Side-chain replacements in an antibody Fv modelled against Anaerofustis Prp

The starting design is an antibody Fv that sits along a strand of the ribosomal processing cysteine protease Prp from Anaerofustis, mainly through its light-chain loops. All structures and binding effects here are model predictions, and experiments might show otherwise.

Target sequence: MIDISIDIKSDFIETIKLSGHAESNEKGKDLICCSISTLTISLINALTEIAKANIKADISEGFTLIEVNEKDKDKRLKSDILTKSFMLSVKGIEEENPEFIKLNITEE

Starting design: VH: QVQLQESGPGLVKPSQTLSLTCSFSGFSLNDEDTVVGWIRQPSGKGLEWLAHIYWDDDTDYNPSLKSRLTISKDTSKNQVSLKITSVTAADTAVYFCARGKLIGRSLDSWGQGTLVTVSS VL: DIQMTQSTSSLSASVGDRVTITCRASQSIYSALNWYQQKPGKAVKLLIYWADDLESGVPSRFSGSGSGTDYTLTISSLQQEDFATYFCQQFLYDVDTFGQGTKLEIK

Computed backbone of the complex, before any changes:
């Protein structure tokens, strides 16, 4: 199971954490891990190269952290679009694969 | 209080296997998100990371050394061990163990280190 | 592997000076960087984690900054006890690497 935690403060995604592995010999489970990994790396690259945001990231096997604490209004707007696009994509994958992905969203 | 202490043989002959033990208190390897690592420092040189072991038995090794390294833990004894095979004079260093957390892998507690000399 | 370079191996300063120590990564590391202090015969001490977060119990004269590939440790008013060697460490992926160290000598 892959646990995905998204923390929202004042309608802004501040923190994304991914932990765990999809333990399976099944082909479909491998595709889910690849999809999540691709979305995650794509998000990091978009935050840094498109939004030009300063982020904190840890990209370890079985664990990823992305933290966005941007105060510049333009960079915050771009980051918010990108992180919400990520959240939308992950929600869709969870809906189709609830036994492999657990999404937890915390709002403040 | 978190404390770590390294123990090792002091002197090892070339081609032998170096075995090191890290004994610790004030935390458990079963604590979620806990990592213990080994770092070494040759005399007058910088720090070189060797390996990490995590609470969930995952391990990471320095790629340049990984064929010679084995890290393991004994949770019941609050110990982490490191083995380095086929040692040479280049393995002469002070060896440290340290505790950190998965998030940030910031090594917030270090042992005082133990000197290992590889000599004929 | 991500290489960490501390271009200054030794630095001399007086008590009360503002000191900066720099660290450069061979690629962007997204603030996945820690700073450590080492004194002879003593355990290594974590000062700064995540590039700019101060470790509990570390004096507020220490601070970290930087982004991308370039990071700095600043001591705002150097004290006698700050004589030490300072290392940066990156942890972005599964492989950790340290800078070579910067020895801070007090005049």
């Amino acid at each position: 199971m892959i646990d995905i935690s998204i923390d929202i403060k004042s309608d802004f995604i501040e923190t994304i954490k991914l932990s765990g592995h999809a333990e399976s010999n099944e082909k479909g489970k491998d595709l889910i891990c690849c999809s999540i990994s691709t979305l995650t790396i794509s998000l990091i690259n978009a935050l840094t190269e498109i939004a030009k945001a300063n982020i904190k990231a840890d990209i370890s096997e079985g664990f990823t952290l992305i933290e966005v604490n941007e105060k510049d209004k333009d960079k915050r707007l771009k980051s918010d679009i990108l992180t919400k696009s990520f959240m939308l994509s992950v929600k869709g994958i969870e809906e189709e694969n609830p036994e492999f992905i657990k999404l937890n969203i915390t709002e403040e | 209080q978190v404390q770590l202490q390294e123990s090792g043989p002091g002197l090892v002959k070339p081609s032998q296997t170096l075995s090191l033990t890290c004994s610790f208190s004030g935390f458990s390897l079963n604590d979620e998100d806990t990592v213990v690592g080994w770092i070494r420092q040759p005399s007058g040189k910088g720090l070189e990371w060797l390996a990490h072991i995590y609470w969930d038995d995952d391990t990471d090794y320095n790629p340049s050394l990984k064929s010679r390294l084995t890290i393991s833990k004994d949770t019941s004894k609050n110990q982490v061990s490191l083995k380095i095979t086929s040692v040479t004079a280049a393995d002469t260093a002070v060896y440290f163990c340290a505790r950190g957390k998965l998030i940030g892998r910031s090594l917030d507690s270090w042992g005082q280190g133990t000197l290992v000399t590889v000599s004929s | 592997d991500i290489q960490m370079t501390q271009s200054t191996s030794s630095l001399s300063a007086s008590v009360g000076d503002r000191v900066t120590i720099t660290c450069r990564a061979s690629q962007s590391i997204y603030s996945a960087l820690n700073w450590y202090q080492q004194k002879p015969g003593k355990a290594v001490k974590l000062l700064i984690y995540w590039a700019d977060d101060l470790e509990s119990g570390v004096p507020s004269r220490f601070s970290g900054s930087g982004s991308g590939t370039d990071y700095t440790l600043t001591i705002s008013s150097l004290q006698q006890e700050d004589f030490a060697t300072y290392f940066c460490q990156q942890f972005l992926y599964d492989v950790d690497t340290f800078g070579q160290g910067t020895k801070l000598e007090i005049k």

Binder residues carry the prefix H: or L: for the heavy or light chain, and target residues carry none. Numbering is sequential along each chain.

In CDR-L1, L:Y30 rests on a largely nonpolar patch formed by I44 and T48 of a helix together with I55 and A57. CDR-L2 lays L:W50 across K56, A57, D58 and L65, while L:D52 and L:D53 form salt bridges with K56. CDR-L3 follows the strand towards E61, and CDR-H3 reaches D58, S60 and F63. Each step makes one or more replacements in the baseline, the best design so far.

1. The replacement L:V95->T alters a CDR-L3 residue with no lasting target contact. In this variant, the predicted interaction is roughly preserved, and the baseline stays. Threonine makes no steady contact either, and its resemblance to valine in shape probably leaves the loop undisturbed.

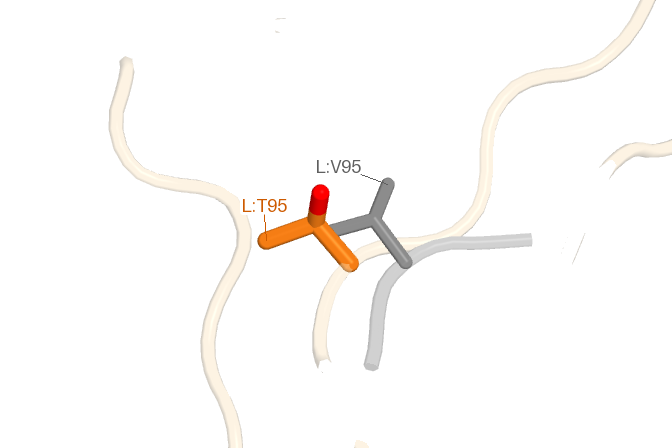
Close-up of L:V95->T, with the old side chain gray and the new one orange; target residues, blue elsewhere, are too distant to appear. Each close-up shows one of several predicted models, with close polar atoms joined by dashes; the text follows the consensus of the predictions, so the two can differ.

2. In H:L102->Y + L:Y30->F + L:F91->H + L:D94->I, the original residues touch, respectively, F63, the nonpolar patch, D58, and S60 with E61. On this prediction, the set would make binding much weaker. The variant cannot be placed reliably, so no single replacement can be blamed.

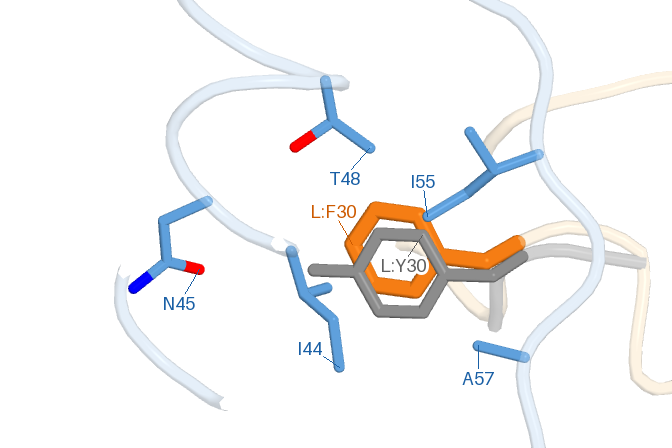
L:Y30->F overlaid on the baseline pose, near I44, T48, I55 and A57.

3. L:I29->S + L:F91->V changes an isoleucine that grazes A57 and the ring lying against D58. Carrying both, the binder is predicted to bind far worse than the baseline. Its position becomes uncertain. Both replacements remove hydrophobic bulk, which may be needed to support the light-chain loops.

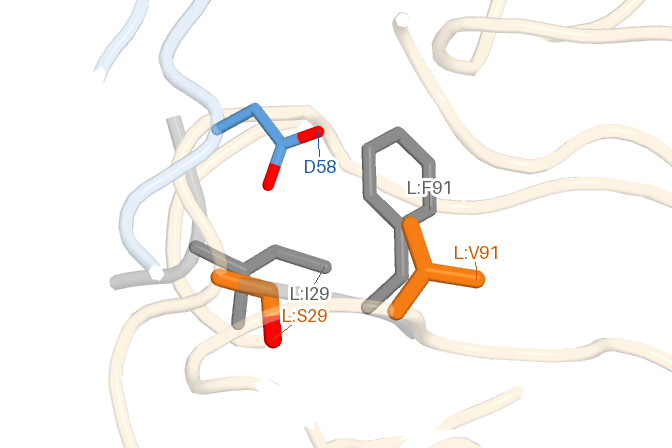
L:F91->V + L:I29->S, shown with D58.

4. L:S31->T + L:D53->T alters neighbours of K56: the serine lies against it, and the aspartate pairs with its charge. In this variant, the modelled interaction is greatly weakened, and no dependable arrangement emerges. Losing the salt bridge is a plausible cause, although a branched side chain at L:31 could also contribute.

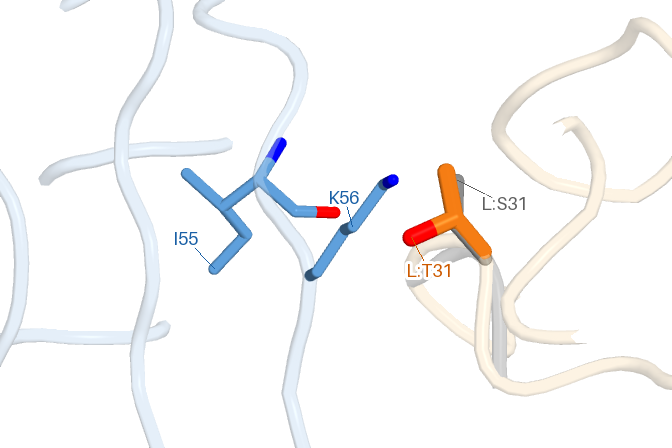
L:S31->T overlaid on the baseline pose, beside I55 and K56.

5. In L:A32->Q + L:D52->E + L:F91->R + L:D94->K, the alanine brushes A57, L:D52 pairs with K56, and the CDR-L3 residues meet D58, S60 and E61. The combination is predicted to make binding much weaker. Positive charges might seem suited to acidic D58 and E61, but the model settles on no geometry that could show such pairing.

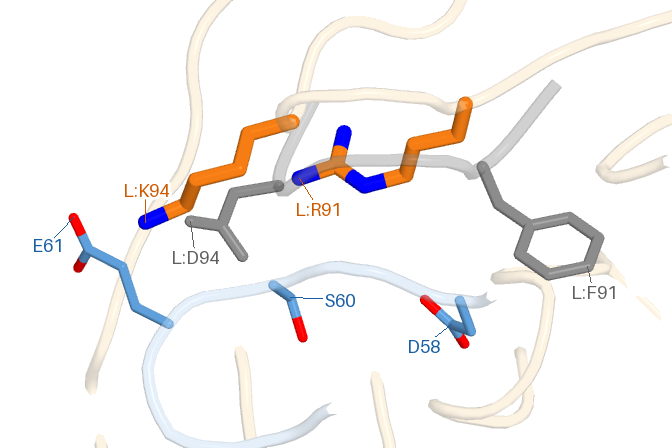
L:D94->K + L:F91->R, shown with D58, S60 and E61.

6. H:L102->H + L:I29->Y + L:L92->N + L:Y93->W replaces a contact with F63, a glancing one with A57, and the CDR-L3 residues lying against I59. With these replacements, the binder is expected to bind far worse than the baseline. Its contacts are unresolved, though the larger rings might crowd the loops.

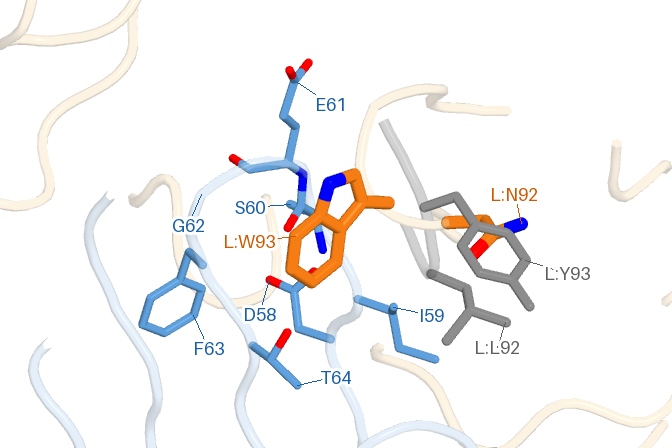
L:Y93->W + L:L92->N overlaid on the baseline pose, along D58 to T64.

7. In H:K101->P + L:L92->Q, the lysine has no steady target partner, while the leucine touches A57 and I59 and shares a backbone hydrogen bond with I59. In this variant, the predicted interaction is strengthened, and both replacements enter the baseline. L:Q92 hydrogen-bonds to the backbone of A57 and I59 and lies against D58. L:Y30 now reaches I59, L:Y93 bonds backbone to backbone with it, and H:L102 leaves F63. An amide probably suits the strand's exposed backbone, but the proline, although not in steady contact, may contribute by stiffening CDR-H3.

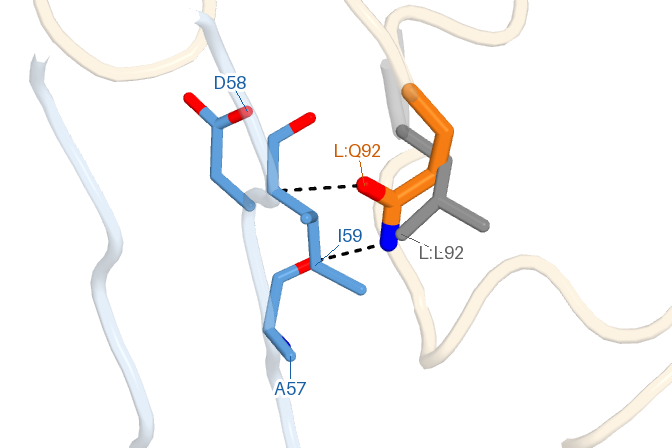
L:L92->Q beside A57, D58 and I59.

8. L:Y30->H replaces the ring covering I44, T48, I55, A57 and I59. On this prediction, histidine would make binding weaker. It keeps the backbone bond to A57 and most of the packing but no longer reaches I59. The backbone bond from L:Y93 to I59 also disappears, and L:Q92 now bonds to I59 through its own backbone. The smaller, more polar ring probably covers the patch less well.

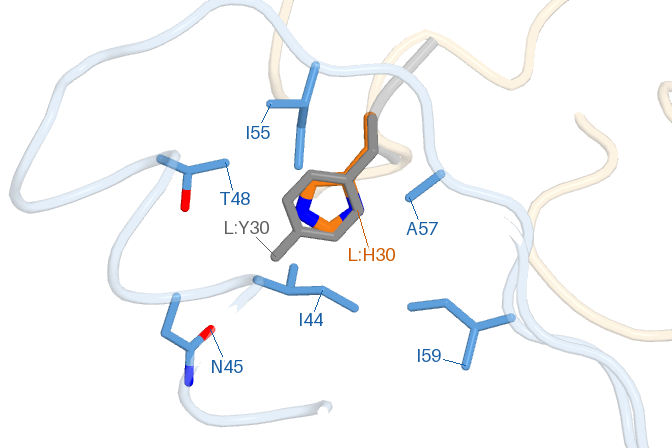
L:Y30->H among I44, T48, I55, A57 and I59.

9. L:Y30->D exchanges the same tyrosine on the nonpolar patch for a short acid. Carrying it, the binder is predicted to bind far worse than the baseline, and its placement is unreliable. Aspartate would presumably give up the ring's packing and bury a charge against hydrophobic side chains.

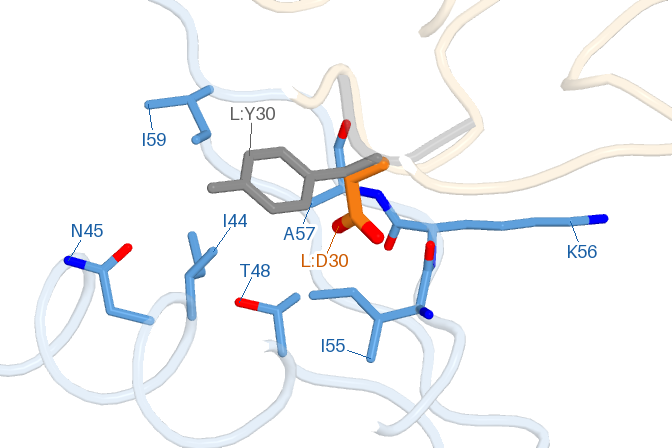
L:Y30->D overlaid on the baseline pose, near I44, T48, I55 and I59.

10. L:W50->H + L:D52->Q + L:F91->E + L:D94->Q changes the tryptophan spanning K56 to D58 and L65, a salt bridge to K56, and contacts with D58, S60 and E61. In this variant, the computed interaction is greatly weakened, with no well-defined complex. A smaller ring, a lost charge pair and an acid beside D58 could each play a part.

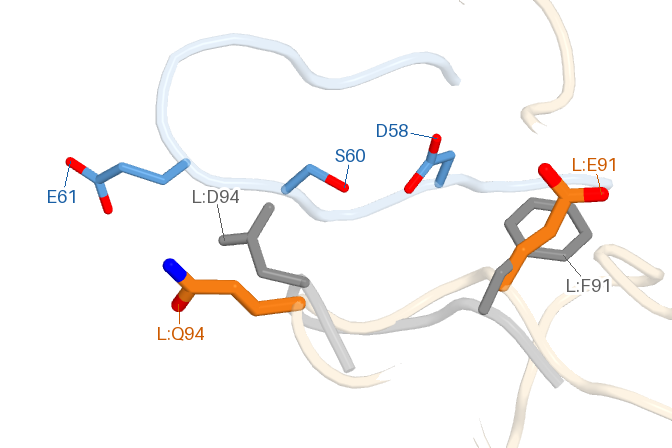
L:D94->Q + L:F91->E overlaid on the baseline pose, with D58, S60 and E61.

11. L:S31->W enlarges the small CDR-L1 residue next to K56. According to the prediction, this would make binding much weaker. No trustworthy contacts emerge, but an indole is probably too bulky to fit so near the strand.

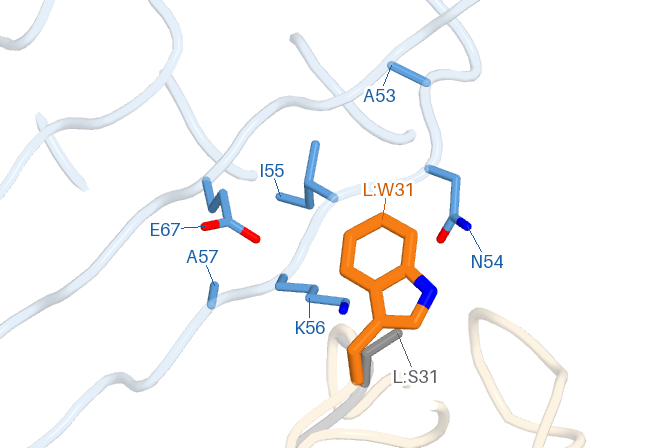
L:S31->W overlaid on the baseline pose, near N54, I55, K56 and E67.

12. In H:R105->S + L:Y30->M + L:Q92->F + L:D94->S, the arginine only skims S60 in the current baseline, the tyrosine covers the patch, the glutamine bonds to the strand, and the aspartate meets S60 and E61. So altered, the binder is expected to bind far worse than the baseline. It cannot be positioned with confidence, and the loss of the glutamine's amide is only one possible cause.

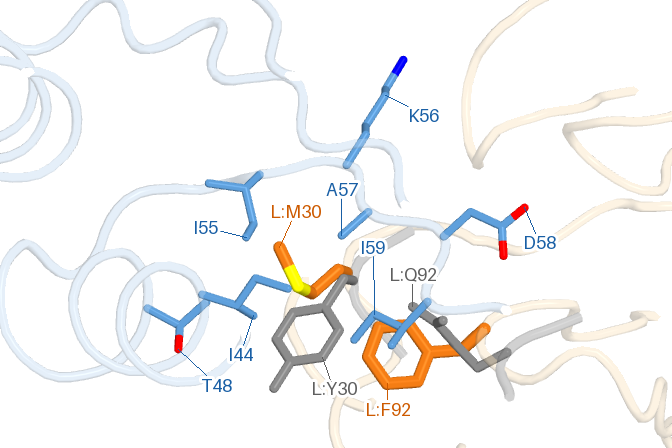
L:Y30->M + L:Q92->F overlaid on the baseline pose, with I44, T48 and I55 to I59.

13. L:S31->N again replaces the serine lying against K56. In this variant, the modelled interaction is strengthened, and the asparagine is carried forward. It still touches K56 and adds hydrogen bonds to N54 and the backbone of I55, while the backbone of framework residue L:G66 also bonds to N54. A compact amide seems long enough to reach this target loop without crowding it.

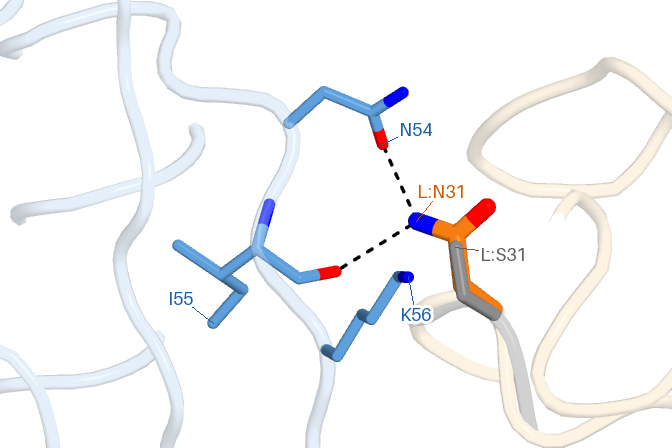
L:S31->N beside N54, I55 and K56.

14. L:Y30->M + L:D94->H replaces the ring on the patch and an aspartate that now hydrogen-bonds to S60 and the backbone of E61. On this prediction, the pair would make binding much weaker. The resulting geometry is uncertain, and the loss of either aromatic packing or the aspartate's bonds might be responsible.

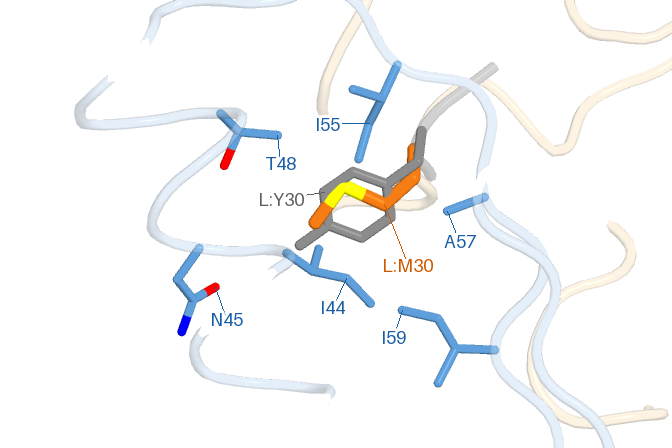
L:Y30->M among I44, T48, I55, A57 and I59.

15. H:D60->Y changes a CDR-H2 residue that has no persistent contact with the target. Carrying it, the binder is predicted to bind far worse than the baseline. The model finds no reliable placement, and the contacts do not explain the loss.

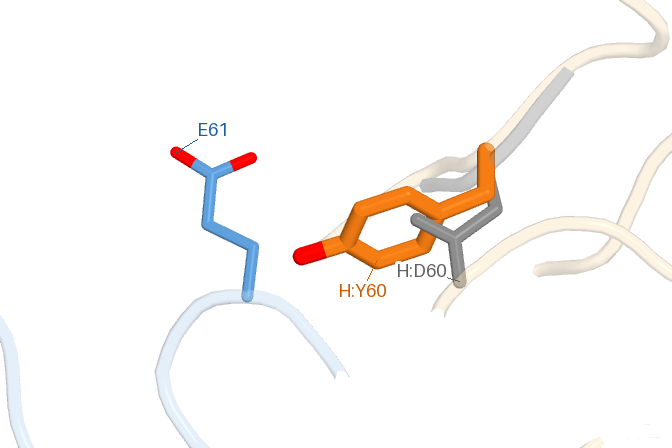
H:D60->Y overlaid on the baseline pose, near E61.

16. L:Y30->L + L:W50->P + L:F91->R + L:D94->W replaces the rings on the patch and strand, along with the aspartate bonded to S60 and E61. In this variant, the predicted interaction is greatly weakened and the binding mode is undefined. Much aromatic surface leaves the strand, and proline may distort CDR-L2, but these effects cannot be separated.

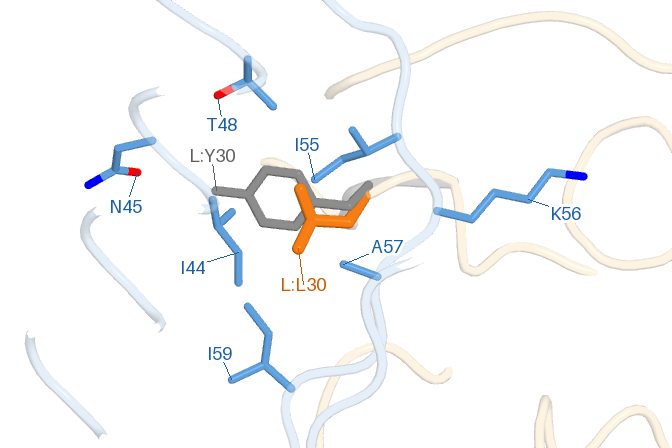
L:Y30->L overlaid on the baseline pose, near I44, T48, I55 and A57.

17. H:T34->I + H:W55->H + H:D60->Y + L:D96->L alters residues that all lack steady target contacts. Together they are predicted to make binding stronger, and all join the baseline. H:Y60 just grazes E61, the others still have no steady contact, and H:R105 regains a hydrogen bond to S60. Since H:D60->Y alone is strongly disfavoured, its effect appears to depend on its companions, perhaps through repacking among the loops. The contacts explain little of the gain.

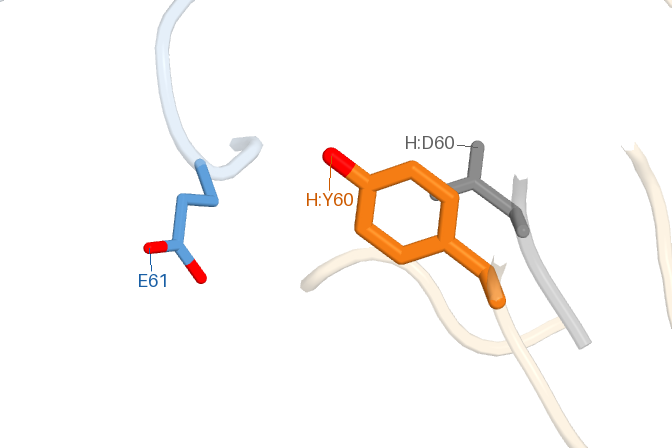
H:D60->Y shown with E61.

18. L:Y30->S shortens the residue that spans the patch from the helix to I59. With serine, the binder is expected to bind far worse than the baseline. Contacts with I55 and A57 survive, including the backbone bond, but those with I44, T48 and I59 vanish. Nearby, L:N31 leaves K56, and the bonds from L:G66 to N54 and L:Q92 to I59 are lost. New contacts of H:Y60 with E61 and H:I103 with L65 do not compensate, suggesting that the ring helps seat the whole light chain.

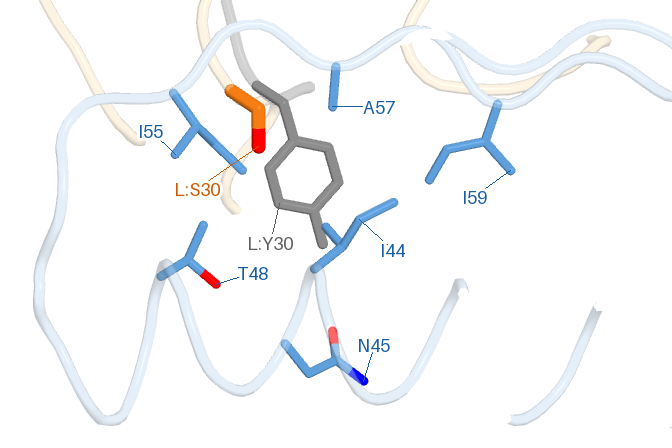
L:Y30->S among I44, T48, I55, A57 and I59.

The best design overall comes from step 17 and is predicted to bind far better than the start, with a confidently modelled interface. It carries H:T34->I + H:W55->H + H:D60->Y + H:K101->P + L:S31->N + L:L92->Q + L:D96->L.

Final design: VH: QVQLQESGPGLVKPSQTLSLTCSFSGFSLNDEDIVVGWIRQPSGKGLEWLAHIYHDDDTYYNPSLKSRLTISKDTSKNQVSLKITSVTAADTAVYFCARGPLIGRSLDSWGQGTLVTVSS VL: DIQMTQSTSSLSASVGDRVTITCRASQSIYNALNWYQQKPGKAVKLLIYWADDLESGVPSRFSGSGSGTDYTLTISSLQQEDFATYFCQQFQYDVLTFGQGTKLEIK

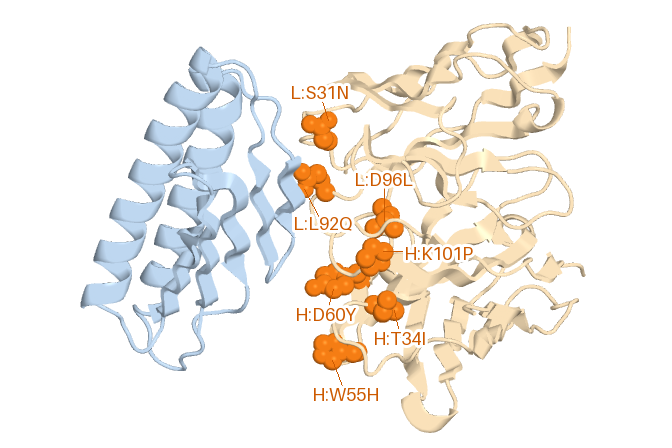
The final complex, with the target pale blue, the binder pale orange and side chains that differ from the start as orange spheres.

The predictions favour a binder that covers the nonpolar patch while hydrogen-bonding along the target from N54 to E61. The clearest preference is for a large aromatic residue at L:30, where tyrosine reaches both helix and strand; histidine does less well, and aspartate and serine far less. At L:31 the model favours a compact amide that reaches N54 and I55, and disfavours the bulk of tryptophan. Glutamine at L:92 appears to suit the backbone of A57 and I59, although its benefit is never separated from that of H:P101.

The favoured interface also retains aromatic L:W50, L:F91 and L:Y93 on the strand, acidic L:D52 and L:D53 at K56, L:D94 bonded to S60 and E61, H:I103 on F63, and H:R105 paired with D58. Where these are replaced, predicted binding falls sharply, but always in combinations, so their individual worth remains uncertain. The predictions therefore argue against exchanging several established contacts at once, and for judging peripheral replacements such as H:D60->Y together with the changes that accompany them.